Student: The site on this target, an antibiotic biosynthesis monooxygenase from Paludibaculum, has a proline sitting within a helix. How does the binder, a nanobody, meet it?

Target: MIAQPGKEEMVRQELLSLIEPTRAEAGNVDYFLHESIESPGHFLFYENWVSEEALAEHAQTPYLQRLGSLVPVMLTGAPRLFKLRRLA

Starting binder: QVQLQESGGGLVQAGGSLRLSCAASAALSRFKFVGWYRQAPGKERAAAAAAYRDGTTYAADSVKGRFTISRDNAKNTVYLQMNSLKPEDTAVYYCAALDPSNIFAEYWGQGTQVTVSS

Predicted complex (target, then binder):
């Protein structure tokens, strides 16, 4: 996720507001927000979910739907999702 | 797979007007929003305007009062009317749409160049 110019603090606060409600979801295992040291305003979540269904339910929550509505307001595009399997 | 096709870009003098069109391959009611982003050389991409499914709109402060976004649901097309154009409006304009059921499913057009000469 990349903040539009001048929106970096708004994005930071909106993404931080997702932490508590997301970690309270039964299907959430891990949920960590990172901001790039070299490129302030670039954000990445590290996440683990019990299933793809749990991730899909998360995407339907009011706070994720609100994030989707804010994409034109504060982000250069919608969040990109990379589904990964841990190898090590 | 949703496809978006932009048209209407070109060269225009400062103070002039252009209308961009974004034709979607699916009904516009399927998207949370359809919007226009722009990216000038050496700058980050930012939204100029967006039209939401509920009929509300967003416009960036830099274009408020000059740009108007509208929808024609019968034609599955979103328009960006750009008036009082300035050289700083020069950019590649991209149409984008977001799926309401999956905030990770974003669709993009190929972009159309708008150049505003002084």
């Amino acid at each position: 996720m990349i903040a539009q110019p001048g929106k970096e603090e708004m994005v930071r606060q909106e993404l931080l507001s997702l932490i508590e409600p997301t970690r309270a979801e039964a299907g959430n295992v891990d949920y960590f927000l990172h901001e790039s040291i070299e490129s302030p305003g670039h954000f990445l979540f590290y996440e683990n979910w019990v299933s793809e269904e749990a991730l899909a339910e998360h995407a339907q929550t009011p706070y994720l739907q609100r994030l989707g509505s804010l994409v034109p307001v504060m982000l250069t595009g919608a969040p990109r999702l990379f589904k990964l399997r841990r190898l090590a | 797979q949703v496809q978006l096709q932009e048209s209407g870009g070109g060269l225009v003098q400062a103070g002039g007007s252009l209308r961009l069109s974004c034709a979607a391959s699916a009904a516009l009611s399927r998207f949370k929003f359809v919007g226009w982003y722009r990216q000038a050389p050496g700058k980050e991409r930012a939204a100029a305007a967006a039209a939401y499914r509920d009929g509300t709109t967003y416009a960036a402060d830099s274009v408020k009062g000059r740009f108007t976004i509208s929808r024609d649901n019968a034609k599955n097309t979103v328009y960006l009317q750009m008036n009082s154009l300035k050289p700083e409006d020069t950019a590649v304009y991209y149409c984008a749409a977001l799926d309401p059921s999956n905030i990770f499913a974003e669709y993009w057009g190929q972009g159309t160049q708008v150049t505003v000469s002084s």

Tutor: That is target Pro72, numbering each chain sequentially rather than by an antibody scheme. Binder Phe33, Ala47, Ala50 and Tyr58 surround it. The binder's third variable loop, CDR3, reaches both the helical surface from target Gln60 to Gly68 and a target loop from Gly77 to Leu81. All structures and outcomes here come from computation, not experiment.

Student: Each trial is compared with the baseline, the best design so far. Does S101Y with I103P improve binding?

Tutor: Yes, it is predicted to, and both mutations enter the baseline. In CDR3, Ile103 lies against target Leu64, Leu67 and Gly68, whereas Pro103 meets Ala59. The backbone of binder residue 101 keeps its hydrogen bond to target Gln60 and takes over one to Gln65 from binder Pro100. Proline may stiffen the loop usefully, but neither mutation can be credited alone.

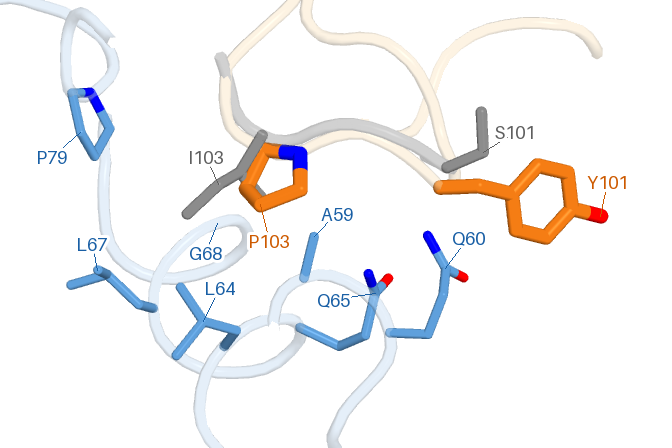
S101Y and I103P, with old side chains gray, new ones orange and target residues blue, including Ala59, Gln60, Leu64 and Gln65. Throughout, dashed lines are the polar contacts of just the one model drawn; only those that persist from model to model count as bonds in the text.

Student: How would you classify Y101F with P103I: enhancing, neutral or detrimental?

Tutor: Detrimental to predicted affinity. Binder Ile103 regains its helix contacts, but Phe101 only grazes the target, losing the backbone bonds to Gln60 and Gln65. The restored hydrophobic packing apparently does not compensate.

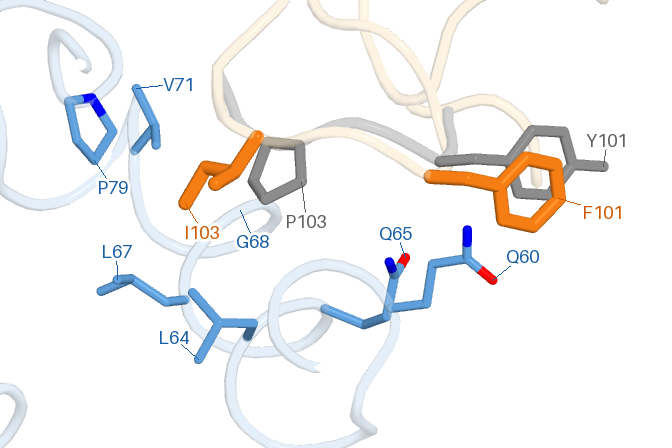
Y101F and P103I near target Gln60, Leu64, Gln65 and Gly68.

Student: If we introduce Y52H and P103D, should we expect improvement?

Tutor: No, expect a steep decline. Tyr52, in the binder's CDR2, normally bonds to the backbone of target Ser69, and Pro103 touches target Ala59. The variant cannot be placed reliably, so blaming histidine's shorter reach or aspartate's charge is conjecture.

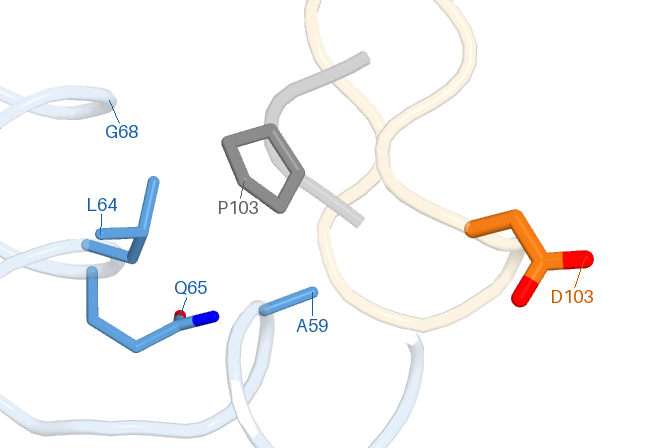
P103D, overlaid on the earlier pose, near target Ala59, Leu64 and Gln65.

Student: Is F33M with Y101K likely to hurt the interaction?

Tutor: Yes, it likely hurts badly. The binder gives up a CDR1 ring resting on target Val71 and Pro72, along with the tyrosine near Gln60 and Gln65. Both replacements are more flexible, but no dependable pose emerges to explain the loss.

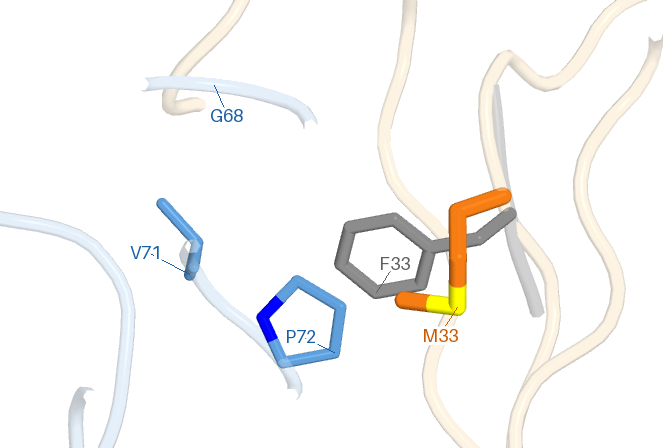
F33M beside target Gly68, Val71 and Pro72.

Student: Hypothetically, would L98V with F104G make binding worse or better?

Tutor: Much worse, in the model. Binder Val98 loses leucine's contact with target Gly68, and Gly104 has no side chain to cover target Pro79 and Leu81. The pose shifts, and the binder's Tyr101 bonds and Pro103 contact disappear. Removing this much hydrophobic bulk may unseat CDR3.

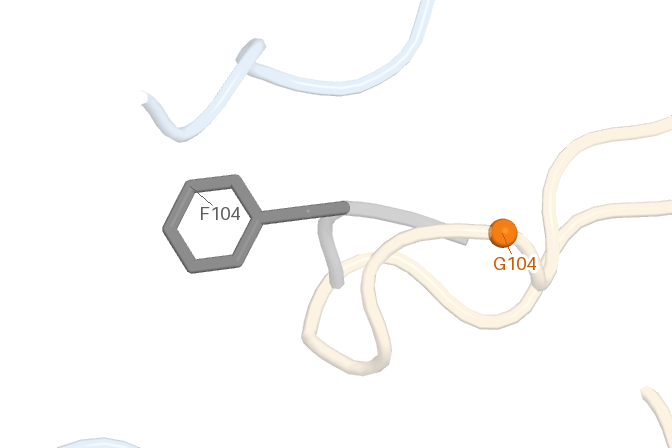
F104G, with the old binder overlaid on the new pose.

Student: Does F33T with Y58H improve binding?

Tutor: No, predicted binding is far worse. In the baseline, binder Phe33 and CDR2's Tyr58 flank target Pro72, also touching Val71 and Val73 respectively. Smaller, more polar residues plausibly suit this nonpolar patch less, though the variant's placement is too uncertain to tell.

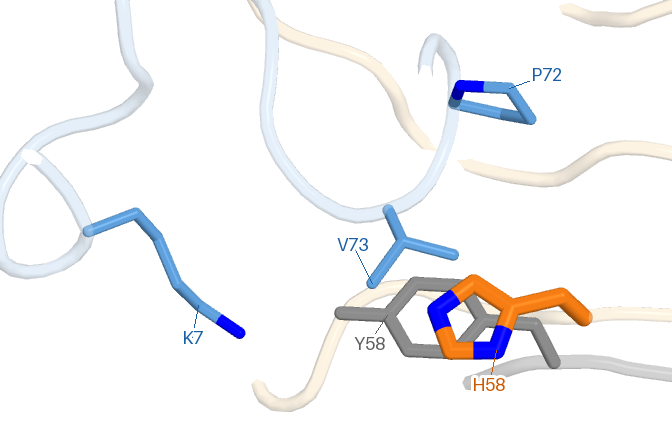
Y58H near target Lys7, Pro72 and Val73.

Student: Is F33Y with L98V enhancing, neutral or detrimental?

Tutor: Strongly detrimental, as computed. Binder Tyr33 still covers target Val71 and Pro72, while Val98 again leaves target Gly68 and only brushes Ala78. That suggests valine is too short, although the added hydroxyl at 33 could also carry a cost.

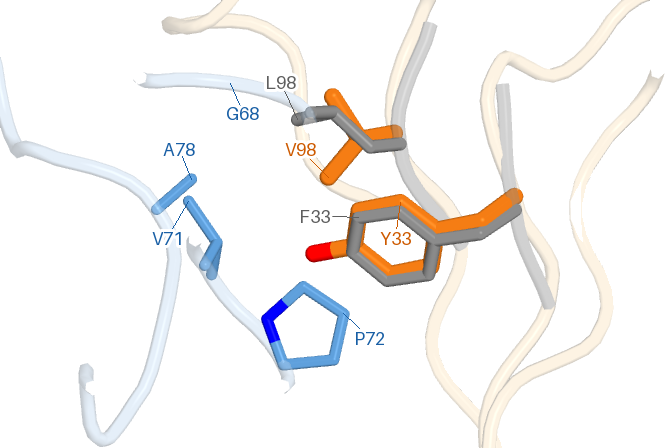
F33Y and L98V with target Gly68, Val71, Pro72 and Ala78.

Student: Should we expect a better binder from Y101H with F104I?

Tutor: No, expect a decline. Binder His101 loses the backbone bonds to target Gln60 and Gln65, though binder Pro100 picks one up to Gln60. Ile104 makes no lasting contact, so hydrophobicity alone seems insufficient to engage target Pro79 and Leu81.

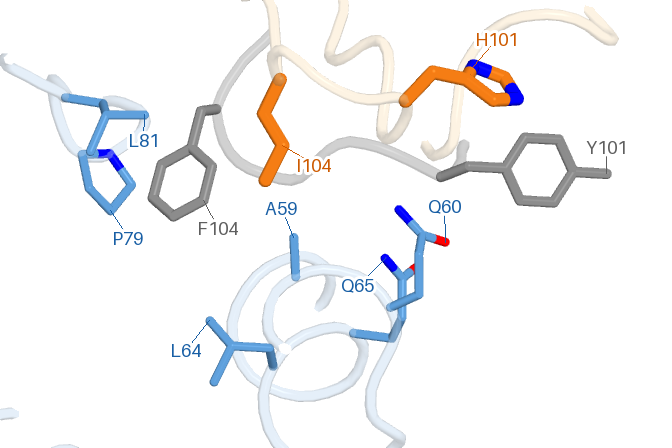
Y101H and F104I near target Gln60, Gln65, Pro79 and Leu81.

Student: Could you tell me whether Y52F with Y101F is likely to hurt?

Tutor: Yes, it likely hurts a great deal. Each mutation removes just a hydroxyl. Binder Phe52 still touches target Ser69 but cannot bond to its backbone. Phe101 trades its backbone bonds for packing around target Leu64 and Leu67, while binder Phe104 slips off target Leu81. Either the missing bond at 52 or the rearranged CDR3 could be responsible.

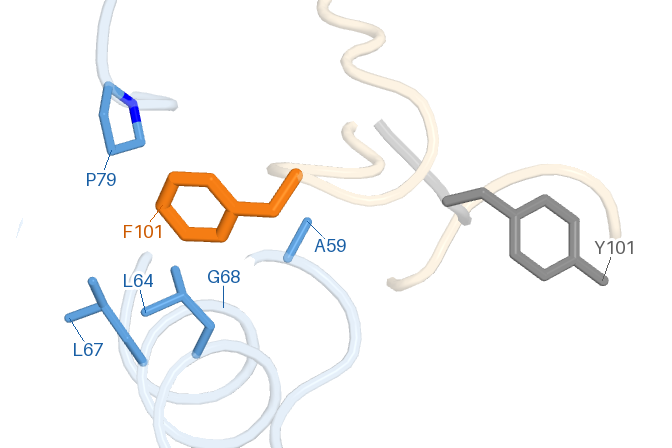
Y101F, with the old binder overlaid on the new pose, near target Leu64, Leu67, Gly68 and Pro79.

Student: Would Y52F with Y101V be worse or better?

Tutor: Far worse, by prediction. The binder again lacks the hydroxyl at 52, and branched valine may constrain the backbone at 101 differently. With no trustworthy pose, contacts cannot settle the cause.

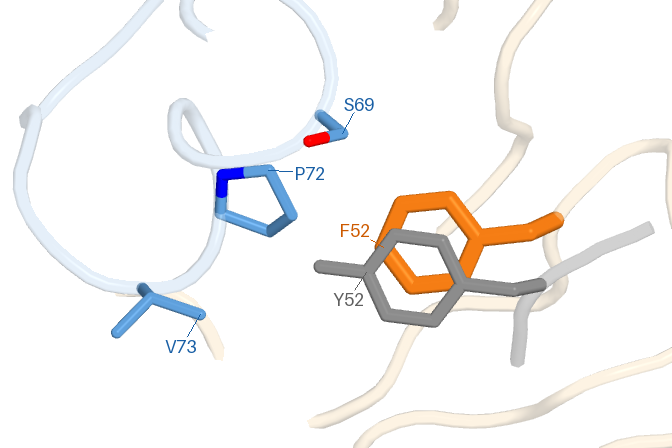
Y52F beside target Ser69, Pro72 and Val73.

Student: Does Y101L with P103V improve binding?

Tutor: No, modelled binding worsens. Binder Val103 contacts target Pro79 instead of Ala59, and Leu101 skims target Gln60 and Gln65 without bonding. Binder Lys32 gains a bond to the Gln65 backbone, apparently too little to offset those losses.

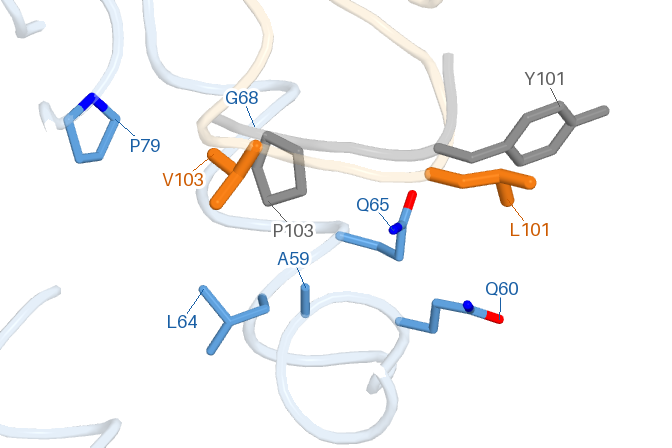
Y101L and P103V near target Ala59, Gln60, Gln65 and Pro79.

Student: How would you classify F33I with L98I?

Tutor: Strongly detrimental to computed affinity. Binder Ile33 keeps target Pro72 but loses Val71, and Ile98 gives up target Gly68. Binder Lys32 also leaves Gly68, and Tyr101 loses its bond to target Gln65. Both replacements remain hydrophobic, so shape probably matters: isoleucine branches close to the backbone and fills space differently.

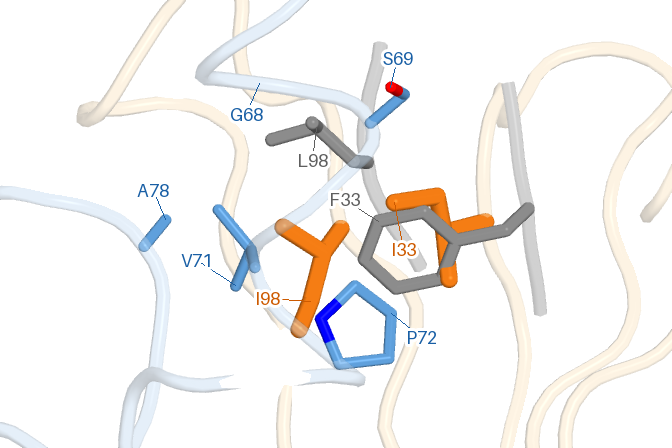
F33I and L98I with target Gly68, Val71, Pro72 and Ala78.

Student: If we introduce F33W and A105K, should the binder improve?

Tutor: Yes, improvement is expected, and this becomes the baseline. Binder Trp33 stays against target Val71 and Pro72 and adds a hydrogen bond to the Gly68 backbone, which its ring NH can donate and phenylalanine cannot. The binder's framework Tyr37 gains bonds to the backbones of target Val71 and Leu75. CDR3 position 105 makes no steady contact before or after, so tryptophan is the likelier cause, though it is not tested alone.

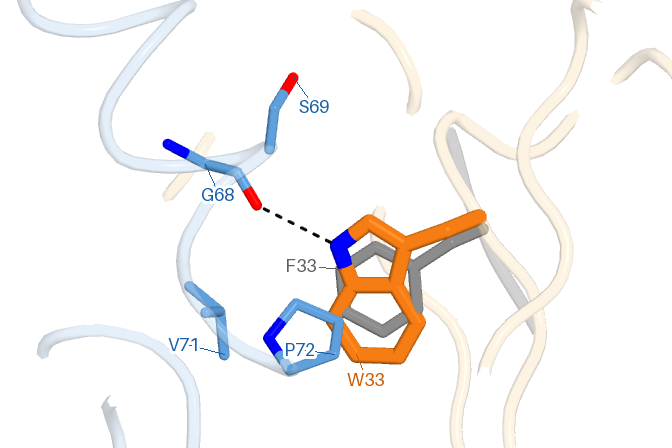
F33W beside target Gly68, Ser69, Val71 and Pro72.

Student: Is Y101R with P103I likely to harm the interaction?

Tutor: Yes, it likely does. Binder Arg101 keeps the backbone bond to target Gln60 but not to Gln65. Pro103 touches target Ala59 and Leu64 in this baseline, whereas Ile103 touches Leu64 and Gly68. The loop may sit less favorably without proline.

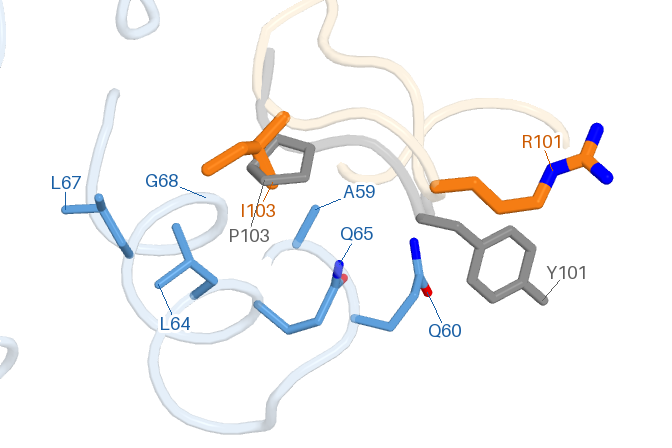
Y101R and P103I near target Ala59, Gln60, Leu64 and Gln65.

Student: Hypothetically, is binding worse or better with Y58L and F104R?

Tutor: Much worse, the prediction says. The binder loses the rings facing target Pro72 and Val73, and Pro79 and Leu81. Arginine's charge may be unwelcome on that second nonpolar patch, but there is no reliable complex to inspect.

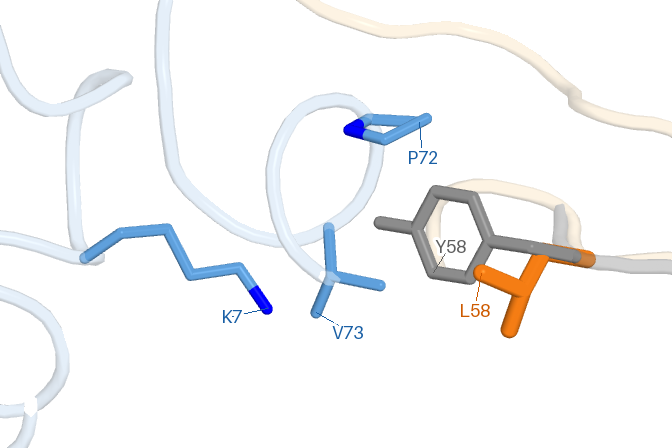
Y58L, overlaid on the earlier pose, near target Lys7, Pro72 and Val73.

Student: Does P100L with F104Y improve binding?

Tutor: Yes, in the model, and both mutations are carried forward. Binder Leu100, like the proline, hardly reaches target Gln65, and Tyr104 covers target Pro79 and Leu81 as phenylalanine does. These unchanged contacts do not explain the gain.

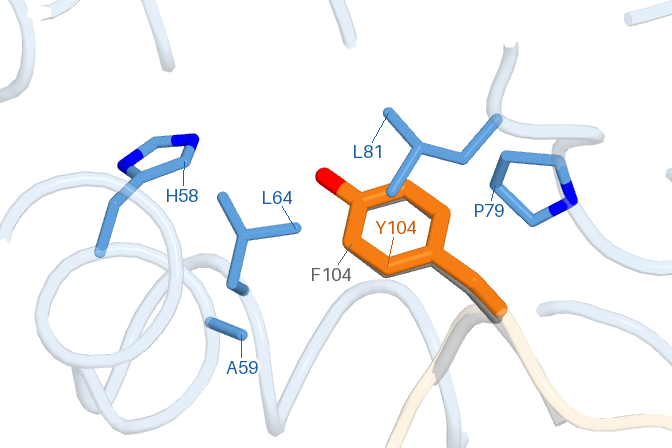
F104Y among target His58, Ala59, Leu64, Pro79 and Leu81.

Student: Is Y58I with Y104H enhancing, neutral or detrimental?

Tutor: About neutral for predicted affinity, so the baseline stays. Binder Ile58 preserves the packing against target Pro72 and Val73. His104 keeps target Pro79 and Leu81 and adds a bond to the Pro79 backbone. Both may be adequate substitutes, or a gain may mask a loss.

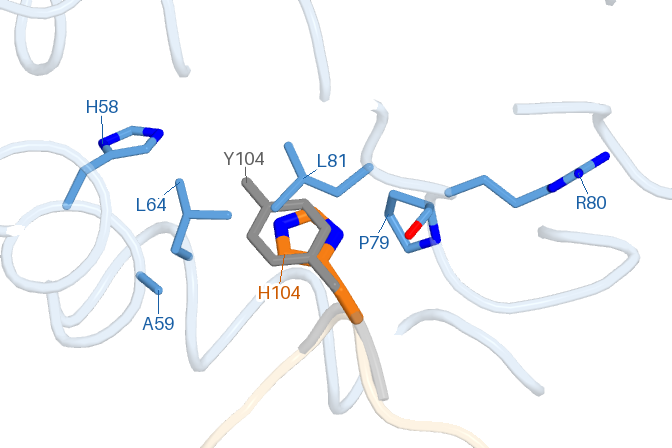
Y104H near target Pro79, Arg80 and Leu81.

Student: Should we expect improvement from Y101N with E106I?

Tutor: No, expect no meaningful change, and neither is kept. Binder Asn101 retains the backbone bonds to target Gln60 and Gln65, suggesting that loop geometry matters more there than a ring. Further along CDR3, Ile106 still touches target Ala78 but loses glutamate's bond to it and the Gly77 contact, with little net effect.

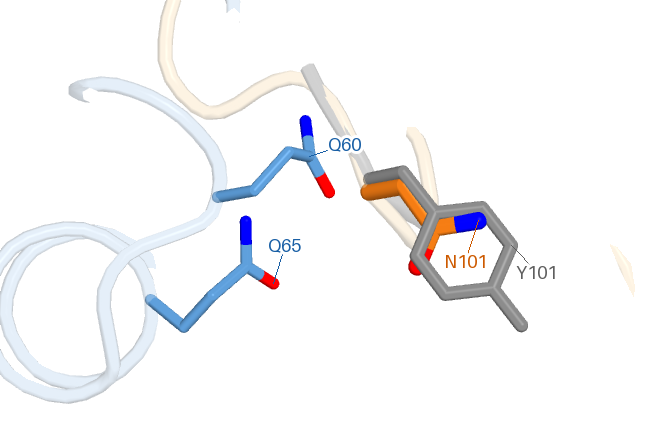
Y101N beside target Gln60 and Gln65.

Student: Is Y58R with P103A likely to hurt?

Tutor: Yes, a large loss is predicted. Binder Arg58 holds target Val73 but lets go of Pro72, and Ala103 meets target Leu64 instead of Ala59. Poorer coverage of Pro72 and a looser CDR3 could both contribute.

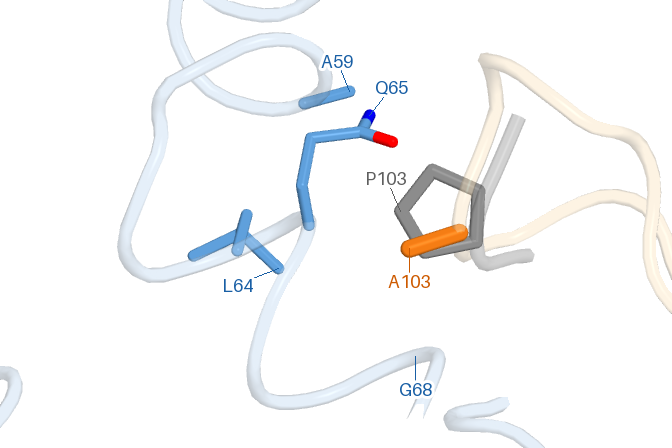
P103A near target Ala59, Leu64, Gln65 and Gly68.

Student: Which design is best overall?

Tutor: The one carrying F33W, P100L, S101Y, I103P, F104Y and A105K. It is predicted to be far better than the start, with a confidently modelled interface.

Its sequence: QVQLQESGGGLVQAGGSLRLSCAASAALSRFKWVGWYRQAPGKERAAAAAAYRDGTTYAADSVKGRFTISRDNAKNTVYLQMNSLKPEDTAVYYCAALDLYNPYKEYWGQGTQVTVSS

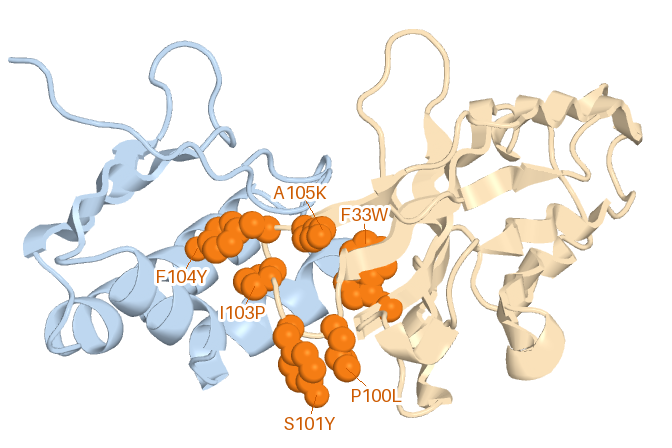
The final complex, with the target pale blue, the binder pale orange and side chains that differ from the start as orange spheres.

Student: What does this target want from a binder?

Tutor: The predictions favor nonpolar cover for target Pro72 and Pro79, with hydrogen bonds to the nearby backbone. Around Pro72, that means tryptophan at binder position 33, which both packs and bonds, and tyrosines at 37 and 52. Binder position 58 appears to need contact with both Pro72 and Val73, which tyrosine provides, as does isoleucine in one pairing.

In CDR3, they favor Leu98 against target Gly68 and a ring at 104 over target Pro79 and Leu81: tyrosine in the best design, with phenylalanine and histidine also fitting. Binder Tyr101 with Pro103 supports the backbone bonds to target Gln60 and Gln65, and Asn101 can keep them too.

They disfavor designs with nonaromatic residues at binder positions 33 or 104, valine or isoleucine at 98, or replacements for Tyr52 or Pro103. Because the mutations come in pairs, each single-position preference remains an inference.